Side-chain replacements in an antibody against a phage protein

A tyrosine flanked by glycines stood out in the binding site on the target, a phage protein. Both chains of the starting antibody Fv met this loop residue, while the heavy chain also reached across neighboring strands to a helix.

Target sequence: MTNLYDETVEILEIHDKTIADIEYIGSSETKINTNKALELMKKTNYHSGYGGQEIADNLMIKGNGFIMTRGEYDGSEWWDYMQTDPSLPQVERDVKSFKTNRGWDSLEGINGLEDTKND

Starting antibody: VH: QVQLQQSGPRLVRPSQTLSLTCAISGDSVSAEYTSWTWIRQSPSRGLEWLGYTFYHIIWYDDYAVSVKSRITVNPDTSRNQFTLQLNSVTPEDTALYYCARLSMHDLGQGPVFNYWGQGTLVTVSS VL: QSALTQPASVSGSPGQSITISCTGTSSDIGDYDYVSWYQQHPDKAPKVLLYEVSKRASGVSSRFSGSKSGNTASLTISGLQAEDQADYHCSSINDEKEKVFGGGTKLTVL

Folding the sequences together gives this model.
């Protein structure tokens, strides 16, 4: 049994965020008062494994530098997290292709950009 | 080839904790779309699902209602294994215990227990 | 008791077809296509035969087929062979995401 509030706190903490960084809870169609949504999340317990997806499939959280959306596969469900303000290189590099011949390769691997740090 | 190798004691006294380990080769305990599961089998109850853990950014778990107050399934990424801990056992916990891989595989095929450990017969007796 | 109901035993002669039923509620079977079937020989772990009602696992003979009607799933074994003598278990996932099993069916090949 997964508690939606506890799950949200744990996801945020892994990414060095807190509840205070939340700016929006709802869906693309519905805005919810953040404090009321958090209180409802504390009362929301669900089963995360295979079966019918239980949490509203379009529920989202947006905050300072991130968006969280509901991930799902055959009813197994979780929070996905996307950083929206990544630190990006400012120096342009030449690339020859976006497409790999090998499958599951990075832009750097496809184009031989082996001197790239932290990639 | 995914392989699951079980270990742990075969005799446990009533009121003690049953602990079993499932070592994984050919896959990762933190693999996406995969749940690591414990199932037991007895003549009176047949096959009985106990619980699982899976990884997606954080660890998720769930447990059968019948045991959820006494059970924990723990991943160990450093040893590529997962464990069953069942507290306060009684003779009714005597069973053949299996670990199994429950796949969420990217072929779009629904959940299936596609790999099983060899089984560990655990007797709870004084 | 088991959440899913299977016959305790079935029998058939080599070359015949047999069917094993698995019945639950709409929550157990009817609402979703999560039924899977497992074969278990003596002293062996279960081995998957079918998943998603009718899809065969890799390496499983086309003699094994599956279907579902309402709250009852069925495993059919055609061209029965001596090595098909085993226990057969159905499994599903219910509305509360519990993994449920049938009580098992012992198949005897005469």
């Amino acid at each position: 049994m997964t508690n939606l509030y506890d799950e949200t706190v744990e996801i945020l903490e892994i990414h060095d965020k807190t509840i205070a960084d939340i700016e929006y809870i709802g869906s693309s169609e519905t805005k919810i008062n953040t404090n009321k949504a958090l209180e409802l999340m504390k009362k929301t317990n669900y089963h995360s494994g295979y079966g019918g997806q239980e949490i509203a499939d379009n529920l989202m959280i947006k905050g300072n530098g991130f968006i969280m959306t509901r991930g799902e596969y055959d009813g197994s469900e979780w929070w996905d997290y996307m950083q929206t303000d990544p630190s990006l290189p400012q120096v342009e590099r030449d690339v020859k292709s976006f497409k790999t011949n090998r499958g599951w390769d990075s832009l750097e691997g496809i184009n031989g950009l082996e001197d790239t740090k932290n990639d | 080839q995914v392989q699951l190798q079980q270990s742990g004691p075969r005799l446990v006294r009533p009121s003690q904790t049953l602990s079993l380990t499932c070592a994984i080769s050919g896959d990762s305990v933190s693999a996406e779309y995969t749940s690591w599961t414990w199932i037991r089998q007895s003549p009176s109850r047949g096959l009985e699902w106990l619980g699982y853990t899976f990884y997606h950014i954080i660890w998720y778990d769930d447990y059968a209602v019948s045991v959820k107050s006494r059970i924990t399934v723990n991943p160990d990424t450093s040893r590529n294994q997962f464990t069953l801990q069942l507290n306060s056992v009684t003779p009714e916990d005597t069973a053949l215990y299996y670990c199994a891989r429950l796949s969420m595989h990217d072929l779009g095929q629904g959940p299936v227990f596609n790999y099983w450990g060899q089984g560990t017969l655990v007797t709870v007796s004084s | 008791q088991s959440a899913l109901t299977q016959p305790a035993s079935v029998s058939g002669s080599p070359g015949q077809s047999i069917t094993i039923s698995c019945t639950g509620t709409s929550s157990d079977i009817g609402d979703y296509d999560y039924v899977s079937w497992y074969q278990q020989h003596p002293d062996k772990a279960p081995k998957v035969l079918l998943y998603e009602v009718s899809k065969r696992a890799s390496g499983v003979s086309s003699r094994f087929s599956g279907s579902k009607s309402g709250n009852t799933a069925s495993l059919t074994i055609s061209g029965l062979q001596a090595e098909d003598q085993a226990d057969y278990h159905c499994s599903s996932i219910n509305d509360e995401k519990e993994k449920v099993f049938g009580g098992g069916t012992k198949l005897t090949v005469l």

All complexes described here were modeled, and the binding outcomes are predictions, not measurements. Antibody residues are labeled heavy or light and numbered sequentially along each chain. Each step was compared with the parent sequence, meaning the best design up to that point.

The first step changed heavy Asp61 to Lys in CDR-H2, where the aspartate had grazed target Met1, Thr2 and Ser48. The replacement likely disfavored complex formation and was dropped. No reliable pose emerged, and such faint original contacts do not explain the loss, although the reversed charge may have mattered.

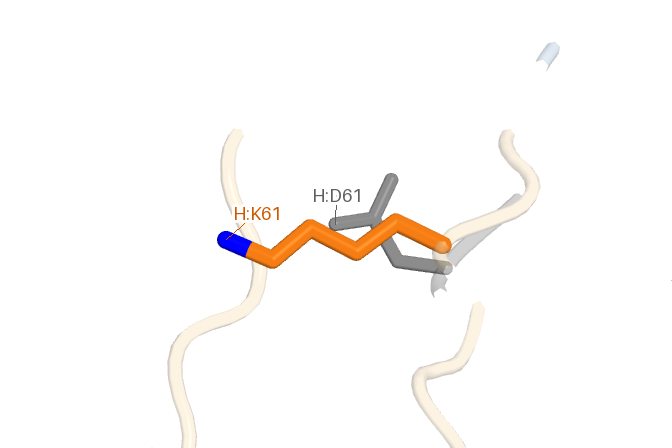
Heavy Asp61 to Lys is shown with the old side chain gray and the new one orange, while target residues, blue in these close-ups, are here too distant to appear. In every panel, a dashed line is a polar contact in that particular model; the description keeps to bonds found in a majority of the models.

The second step changed heavy His105 to Glu, Leu107 to Asp and Gln109 to Gly in CDR-H3. The histidine's backbone had hydrogen-bonded to target Tyr73, the leucine had brushed that residue, and the glutamine had brushed target Asp74. Carrying these replacements, the antibody was predicted to bind more strongly, and it became the parent sequence. None of the new residues held a steady contact. Elsewhere, the heavy Tyr33 backbone bonded to target Tyr50, heavy Met104 shifted from target Ser76 to Asp74, and heavy Tyr60 lost a bond to the target Trp79 backbone. The benefit may have come from a rearranged loop, with no single replacement identifiable as the cause.

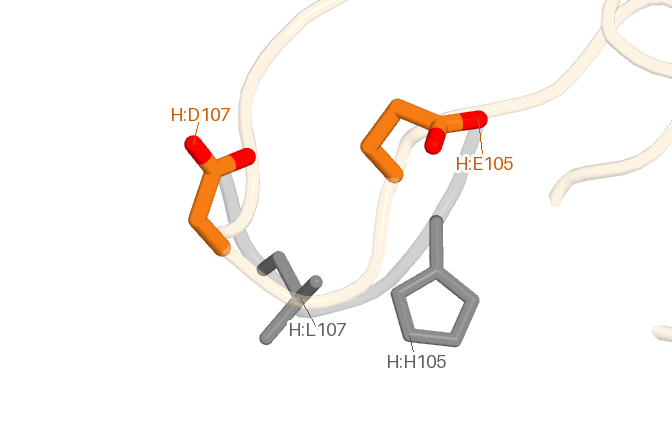
Heavy His105 to Glu and Leu107 to Asp are shown with the old antibody laid onto the new pose and no target residue near enough to draw.

The third step combined heavy Phe54 to Glu, heavy Ile58 to Pro and light Ile93 to Leu. The old residues had rested, respectively, against target Ser48, the target helix at Glu10, Ile11 and Ile14, and target Tyr50. The combination made predicted binding much weaker and was discarded. The model gave no dependable placement. Proline may have distorted CDR-H2, or glutamate may have suited the acidic surroundings poorly, but these effects were not separated.

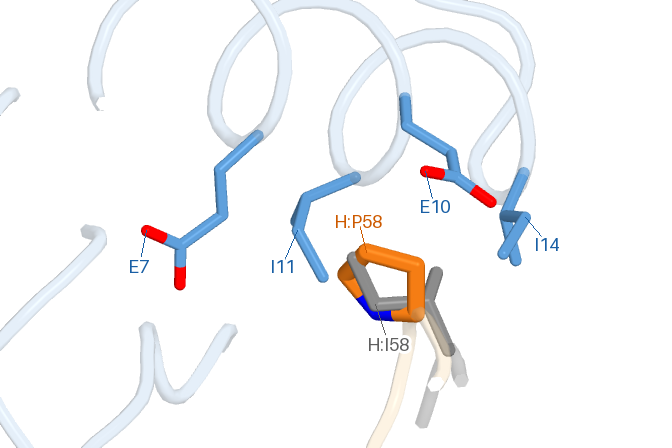
Heavy Ile58 to Pro is laid onto the earlier pose beside target Glu7, Glu10, Ile11 and Ile14.

The fourth step looked at heavy Tyr60 to His. The tyrosine had lain against target Thr2, Glu7, Ser48 and Trp78 and hydrogen-bonded to Glu7. The predicted call was greatly reduced binding, so tyrosine stayed. The pose was uncertain, but the shorter histidine probably could not both fill this space and reach the glutamate.

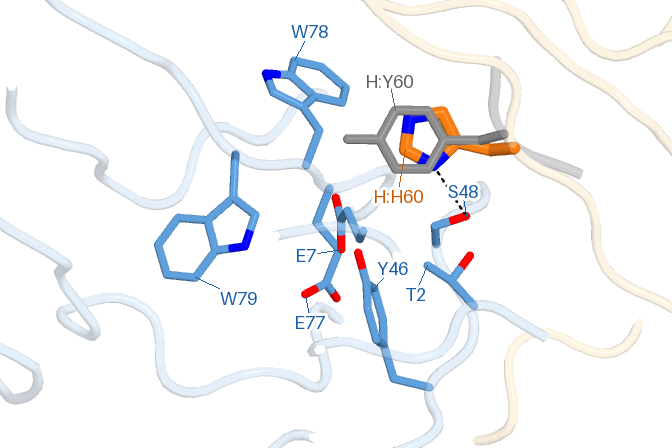
Heavy Tyr60 to His is shown among target residues including Thr2, Glu7, Ser48 and Trp78.

The fifth step changed heavy Asp61 to Leu, heavy Pro111 to Val and light Lys97 to Tyr. The aspartate had been peripheral, and the proline had leaned on target Tyr50. The lysine had stretched along that tyrosine's loop, bonding to the backbones of target His47, Gly49 and Gly75 and forming a salt bridge with target Glu77. With this trio, modeled binding got far worse, and the parent sequence stood. No trustworthy complex resulted. Losing the lysine's polar network is a plausible cause, though the other replacements may have contributed.

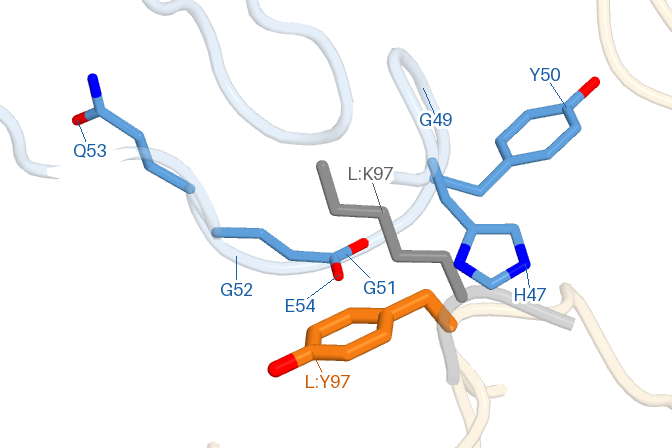
Light Lys97 to Tyr is shown with target His47 and the loop from Gly49 to Glu54.

The sixth step changed heavy Pro111 to Gly, removing the ring that had met target Tyr50. The prediction was essentially no change from the parent sequence, which was retained. Glycine only skimmed Tyr50, and heavy Leu102 and Met104 also let go of it, while heavy Phe54, Tyr60 and Met104 gained contacts on the target strand. These shifts may have canceled out.

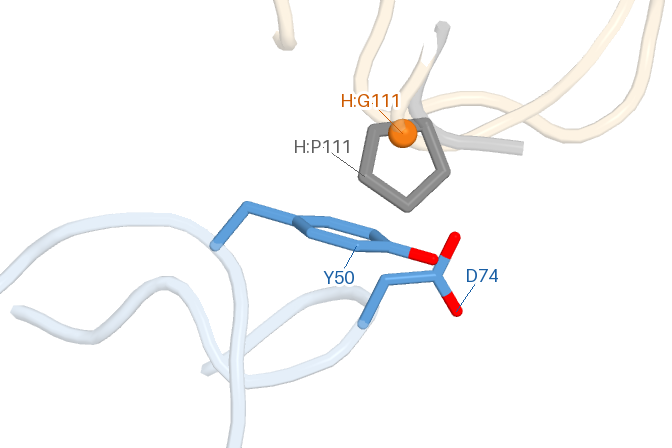
Heavy Pro111 to Gly is shown with target Tyr50 and Asp74.

The seventh step changed light Tyr34 to His in CDR-L1. The tyrosine had covered target Gly51 and bonded to its backbone. This likely left complex formation about the same and was not kept. Histidine still covered Gly51 without the hydrogen bond, and light Lys97 gained a bond to the target Gly52 backbone, perhaps compensating.

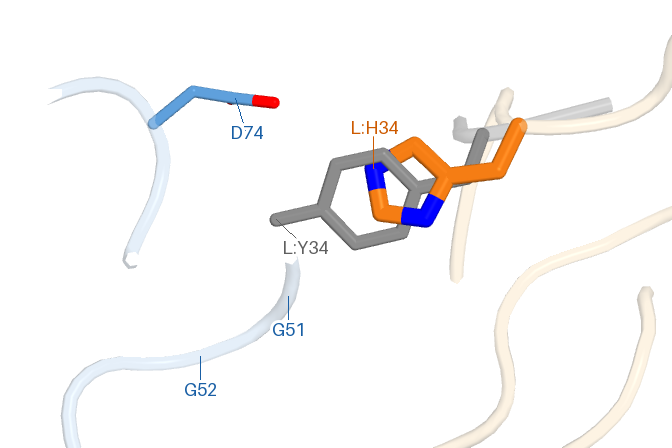
Light Tyr34 to His is shown with target Gly51, Gly52 and Asp74.

The eighth step changed heavy Phe54 to His, Ile58 to Tyr and Tyr60 to His. Together, the old residues had spanned target Ser48, Trp78 and the helix. Carrying these replacements, the antibody formed a far weaker predicted interaction than the parent sequence and was set aside. Its position was unresolved. Histidine at heavy position 60 had been damaging alone and could account for the result, leaving the other two unjudged.

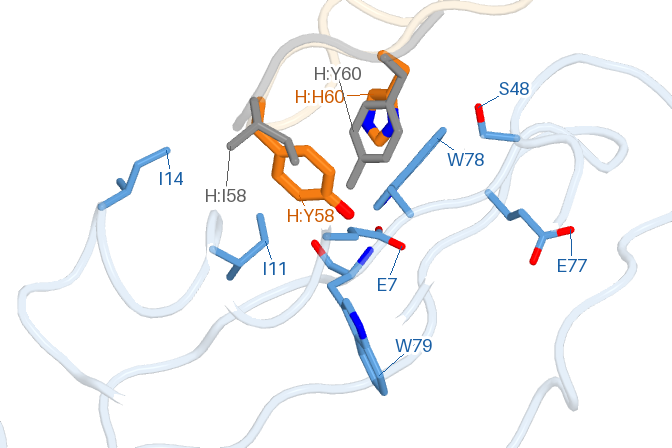
Heavy Tyr60 to His and Ile58 to Tyr are laid onto the earlier pose near target residues including Glu7, Ile11, Ile14 and Trp78.

The ninth step paired heavy Tyr33 to Trp with heavy Gly110 to Ile. The CDR-H1 tyrosine had nestled against target Tyr73 and Trp78, and the CDR-H3 glycine had just reached target Asp74. The pair made computed binding weaker and was dropped. There was no reliable structure to inspect, but both replacements added bulk, so either might have crowded the interface.

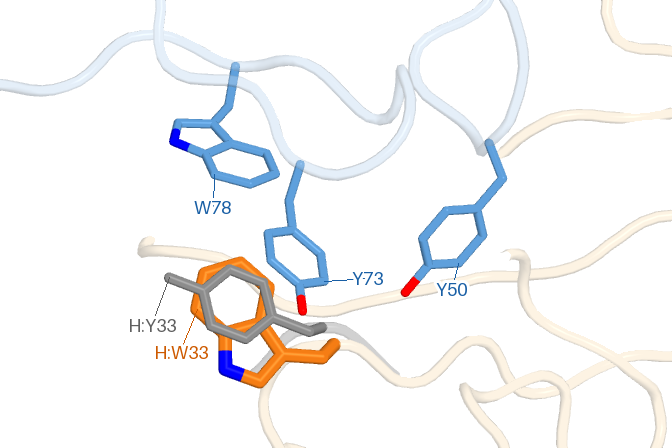
Heavy Tyr33 to Trp is shown with target Tyr50, Tyr73 and Trp78.

The tenth step examined heavy Tyr52 to Arg in CDR-H2, where the ring had lain against target Gly49. The prediction was sharply reduced binding, and tyrosine remained. No convincing pose was found. Glycine leaves its backbone exposed, and a flat ring probably covered that surface better than a flexible, charged chain could.

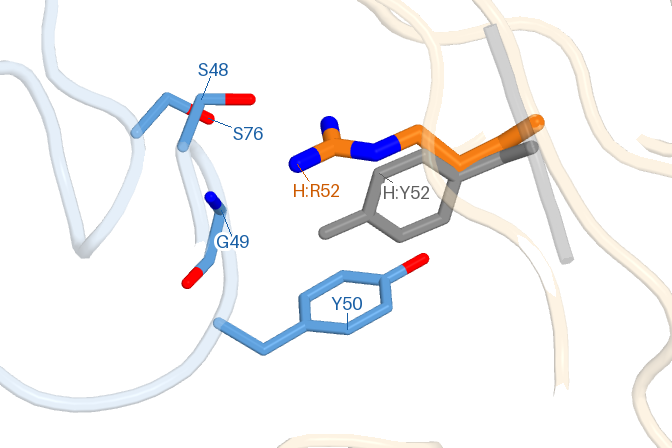
Heavy Tyr52 to Arg is shown with target Ser48, Gly49, Tyr50 and Ser76.

The eleventh step changed heavy Asp61 to Glu, at the glancing contact with target Met1, Thr2 and Ser48. Here, predicted binding stayed roughly where it was, and aspartate was retained. The glutamate's backbone bonded to that of target Met1, while heavy Ile58 lost touch with target Ile14. Set beside the lysine result, this suggests that negative charge mattered more than exact length.

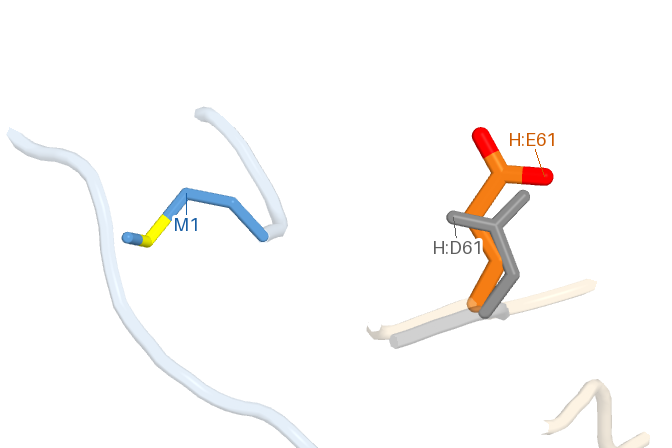
Heavy Asp61 to Glu is shown with target Met1.

The twelfth step combined light Tyr34 to Glu with light Glu96 to Arg. The tyrosine had contacted target Gly51, and the glutamate had scarcely met target His47. The computed result was no appreciable change from the parent sequence, so neither was adopted. Arginine remained marginal, and the new glutamate sat near the like charge of target Asp74. Light Lys97 gained a bond to the target backbone as light Lys99 lost one. Both replaced positions appeared tolerant.

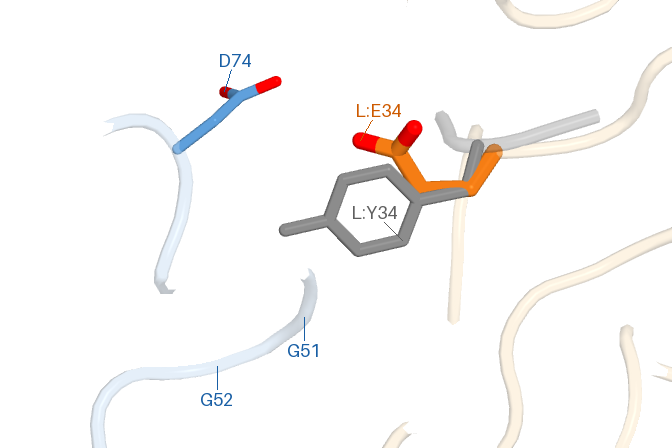
Light Tyr34 to Glu is shown with target Gly51, Gly52 and Asp74.

The thirteenth step changed heavy Leu102 to Lys in CDR-H3, where leucine had pressed against target Tyr50. This replacement likely favored complex formation and entered the parent sequence. Lysine formed a salt bridge with target Asp74 and hydrogen-bonded to its backbone and to target Ser76. Heavy Trp49 and Tyr52 took up contacts with target Tyr50 as heavy Tyr33 and Met104 released it. The gain plausibly came from pairing an acidic group while keeping the tyrosine covered.

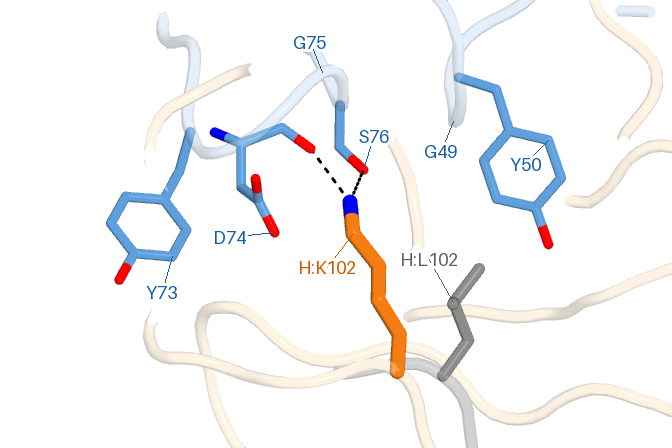
Heavy Leu102 to Lys is shown among target residues including Tyr50, Asp74 and Ser76.

The fourteenth step changed heavy Ile58 to Leu, light Glu96 to Gln and light Lys97 to Trp. The isoleucine had fitted against the target helix, and the glutamate's backbone had bonded to target His47. The lysine had by then lain against target His47 and Glu54, bonding to the Gly51 backbone. The variant was expected to bind far more weakly than the parent sequence and was discarded. It could not be placed reliably. As in the fifth step, an aromatic replacement for light Lys97 was a suspect, but it was never tested alone.

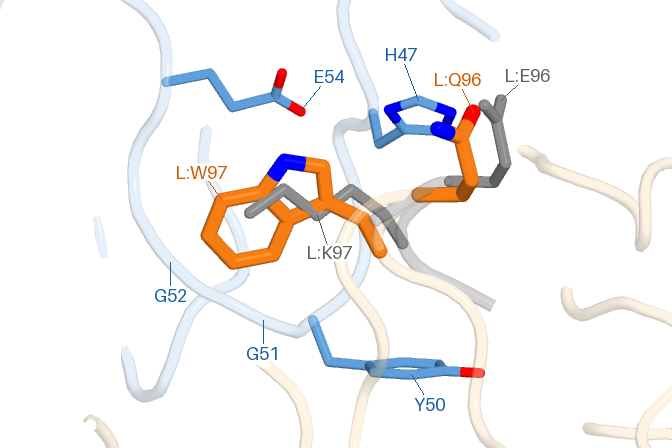
Light Lys97 to Trp and Glu96 to Gln are shown with target His47, Tyr50, Gly51, Gly52 and Glu54.

The fifteenth step changed heavy Asp107 to Leu and heavy Pro111 to Gly. The aspartate had grazed target Asp74, and the proline had rested on target Tyr50. The pair made predicted binding much stronger and was carried forward. The leucine's backbone bonded to target Asp74, while glycine hardly reached Tyr50. Heavy Lys102 kept its salt bridge but traded its hydrogen bonds to the target Asp74 backbone and Ser76 for contact with Tyr50. Less charge repulsion and a more flexible loop may have let CDR-H3 settle. However, this glycine had been neutral alone, and the aspartate had arrived in a favorable group, so the benefit probably depended on context.

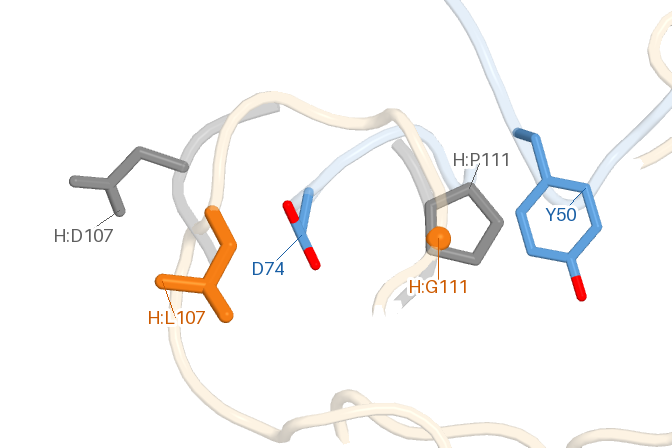
Heavy Asp107 to Leu and Pro111 to Gly are shown near target Tyr50 and Asp74, with the old antibody laid onto the new pose.

This variant was the best overall, with a confidently modeled interface and far better predicted binding than the start. It carried heavy Leu102 to Lys, His105 to Glu, Gln109 to Gly and Pro111 to Gly, with heavy position 107 back at its original leucine.

Final antibody: VH: QVQLQQSGPRLVRPSQTLSLTCAISGDSVSAEYTSWTWIRQSPSRGLEWLGYTFYHIIWYDDYAVSVKSRITVNPDTSRNQFTLQLNSVTPEDTALYYCARKSMEDLGGGGVFNYWGQGTLVTVSS VL: QSALTQPASVSGSPGQSITISCTGTSSDIGDYDYVSWYQQHPDKAPKVLLYEVSKRASGVSSRFSGSKSGNTASLTISGLQAEDQADYHCSSINDEKEKVFGGGTKLTVL

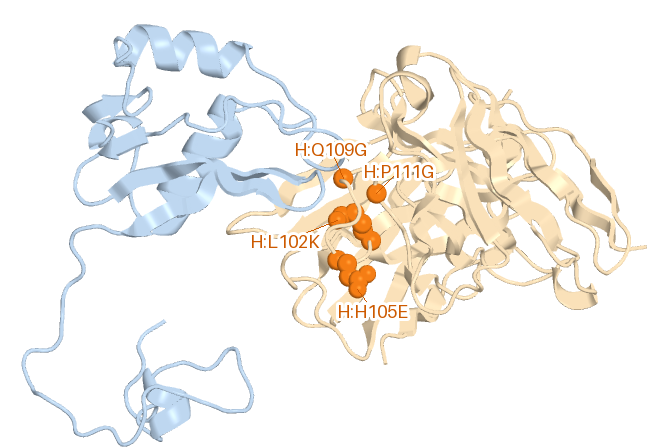
The whole final complex is shown with the target pale blue, the antibody pale orange and the side chains that differ from the start as orange spheres.

For this target, the predictions favored tyrosines at heavy positions 52 and 60, one covering target Gly49 and the other spanning target Glu7 and Trp78. They also favored lysine at heavy position 102 opposite target Asp74, a glycine-rich CDR-H3 offering that aspartate backbone hydrogen bonds, and aromatic or aliphatic cover for target Tyr50. Grouped replacements gave less certain support for keeping heavy Tyr33, Phe54 and Ile58 and light Lys97, whereas light position 34 tolerated change. The predictions argued against histidine at heavy position 60, positive charge at heavy positions 52 and 61 and, more tentatively, a bulky aromatic at light position 97.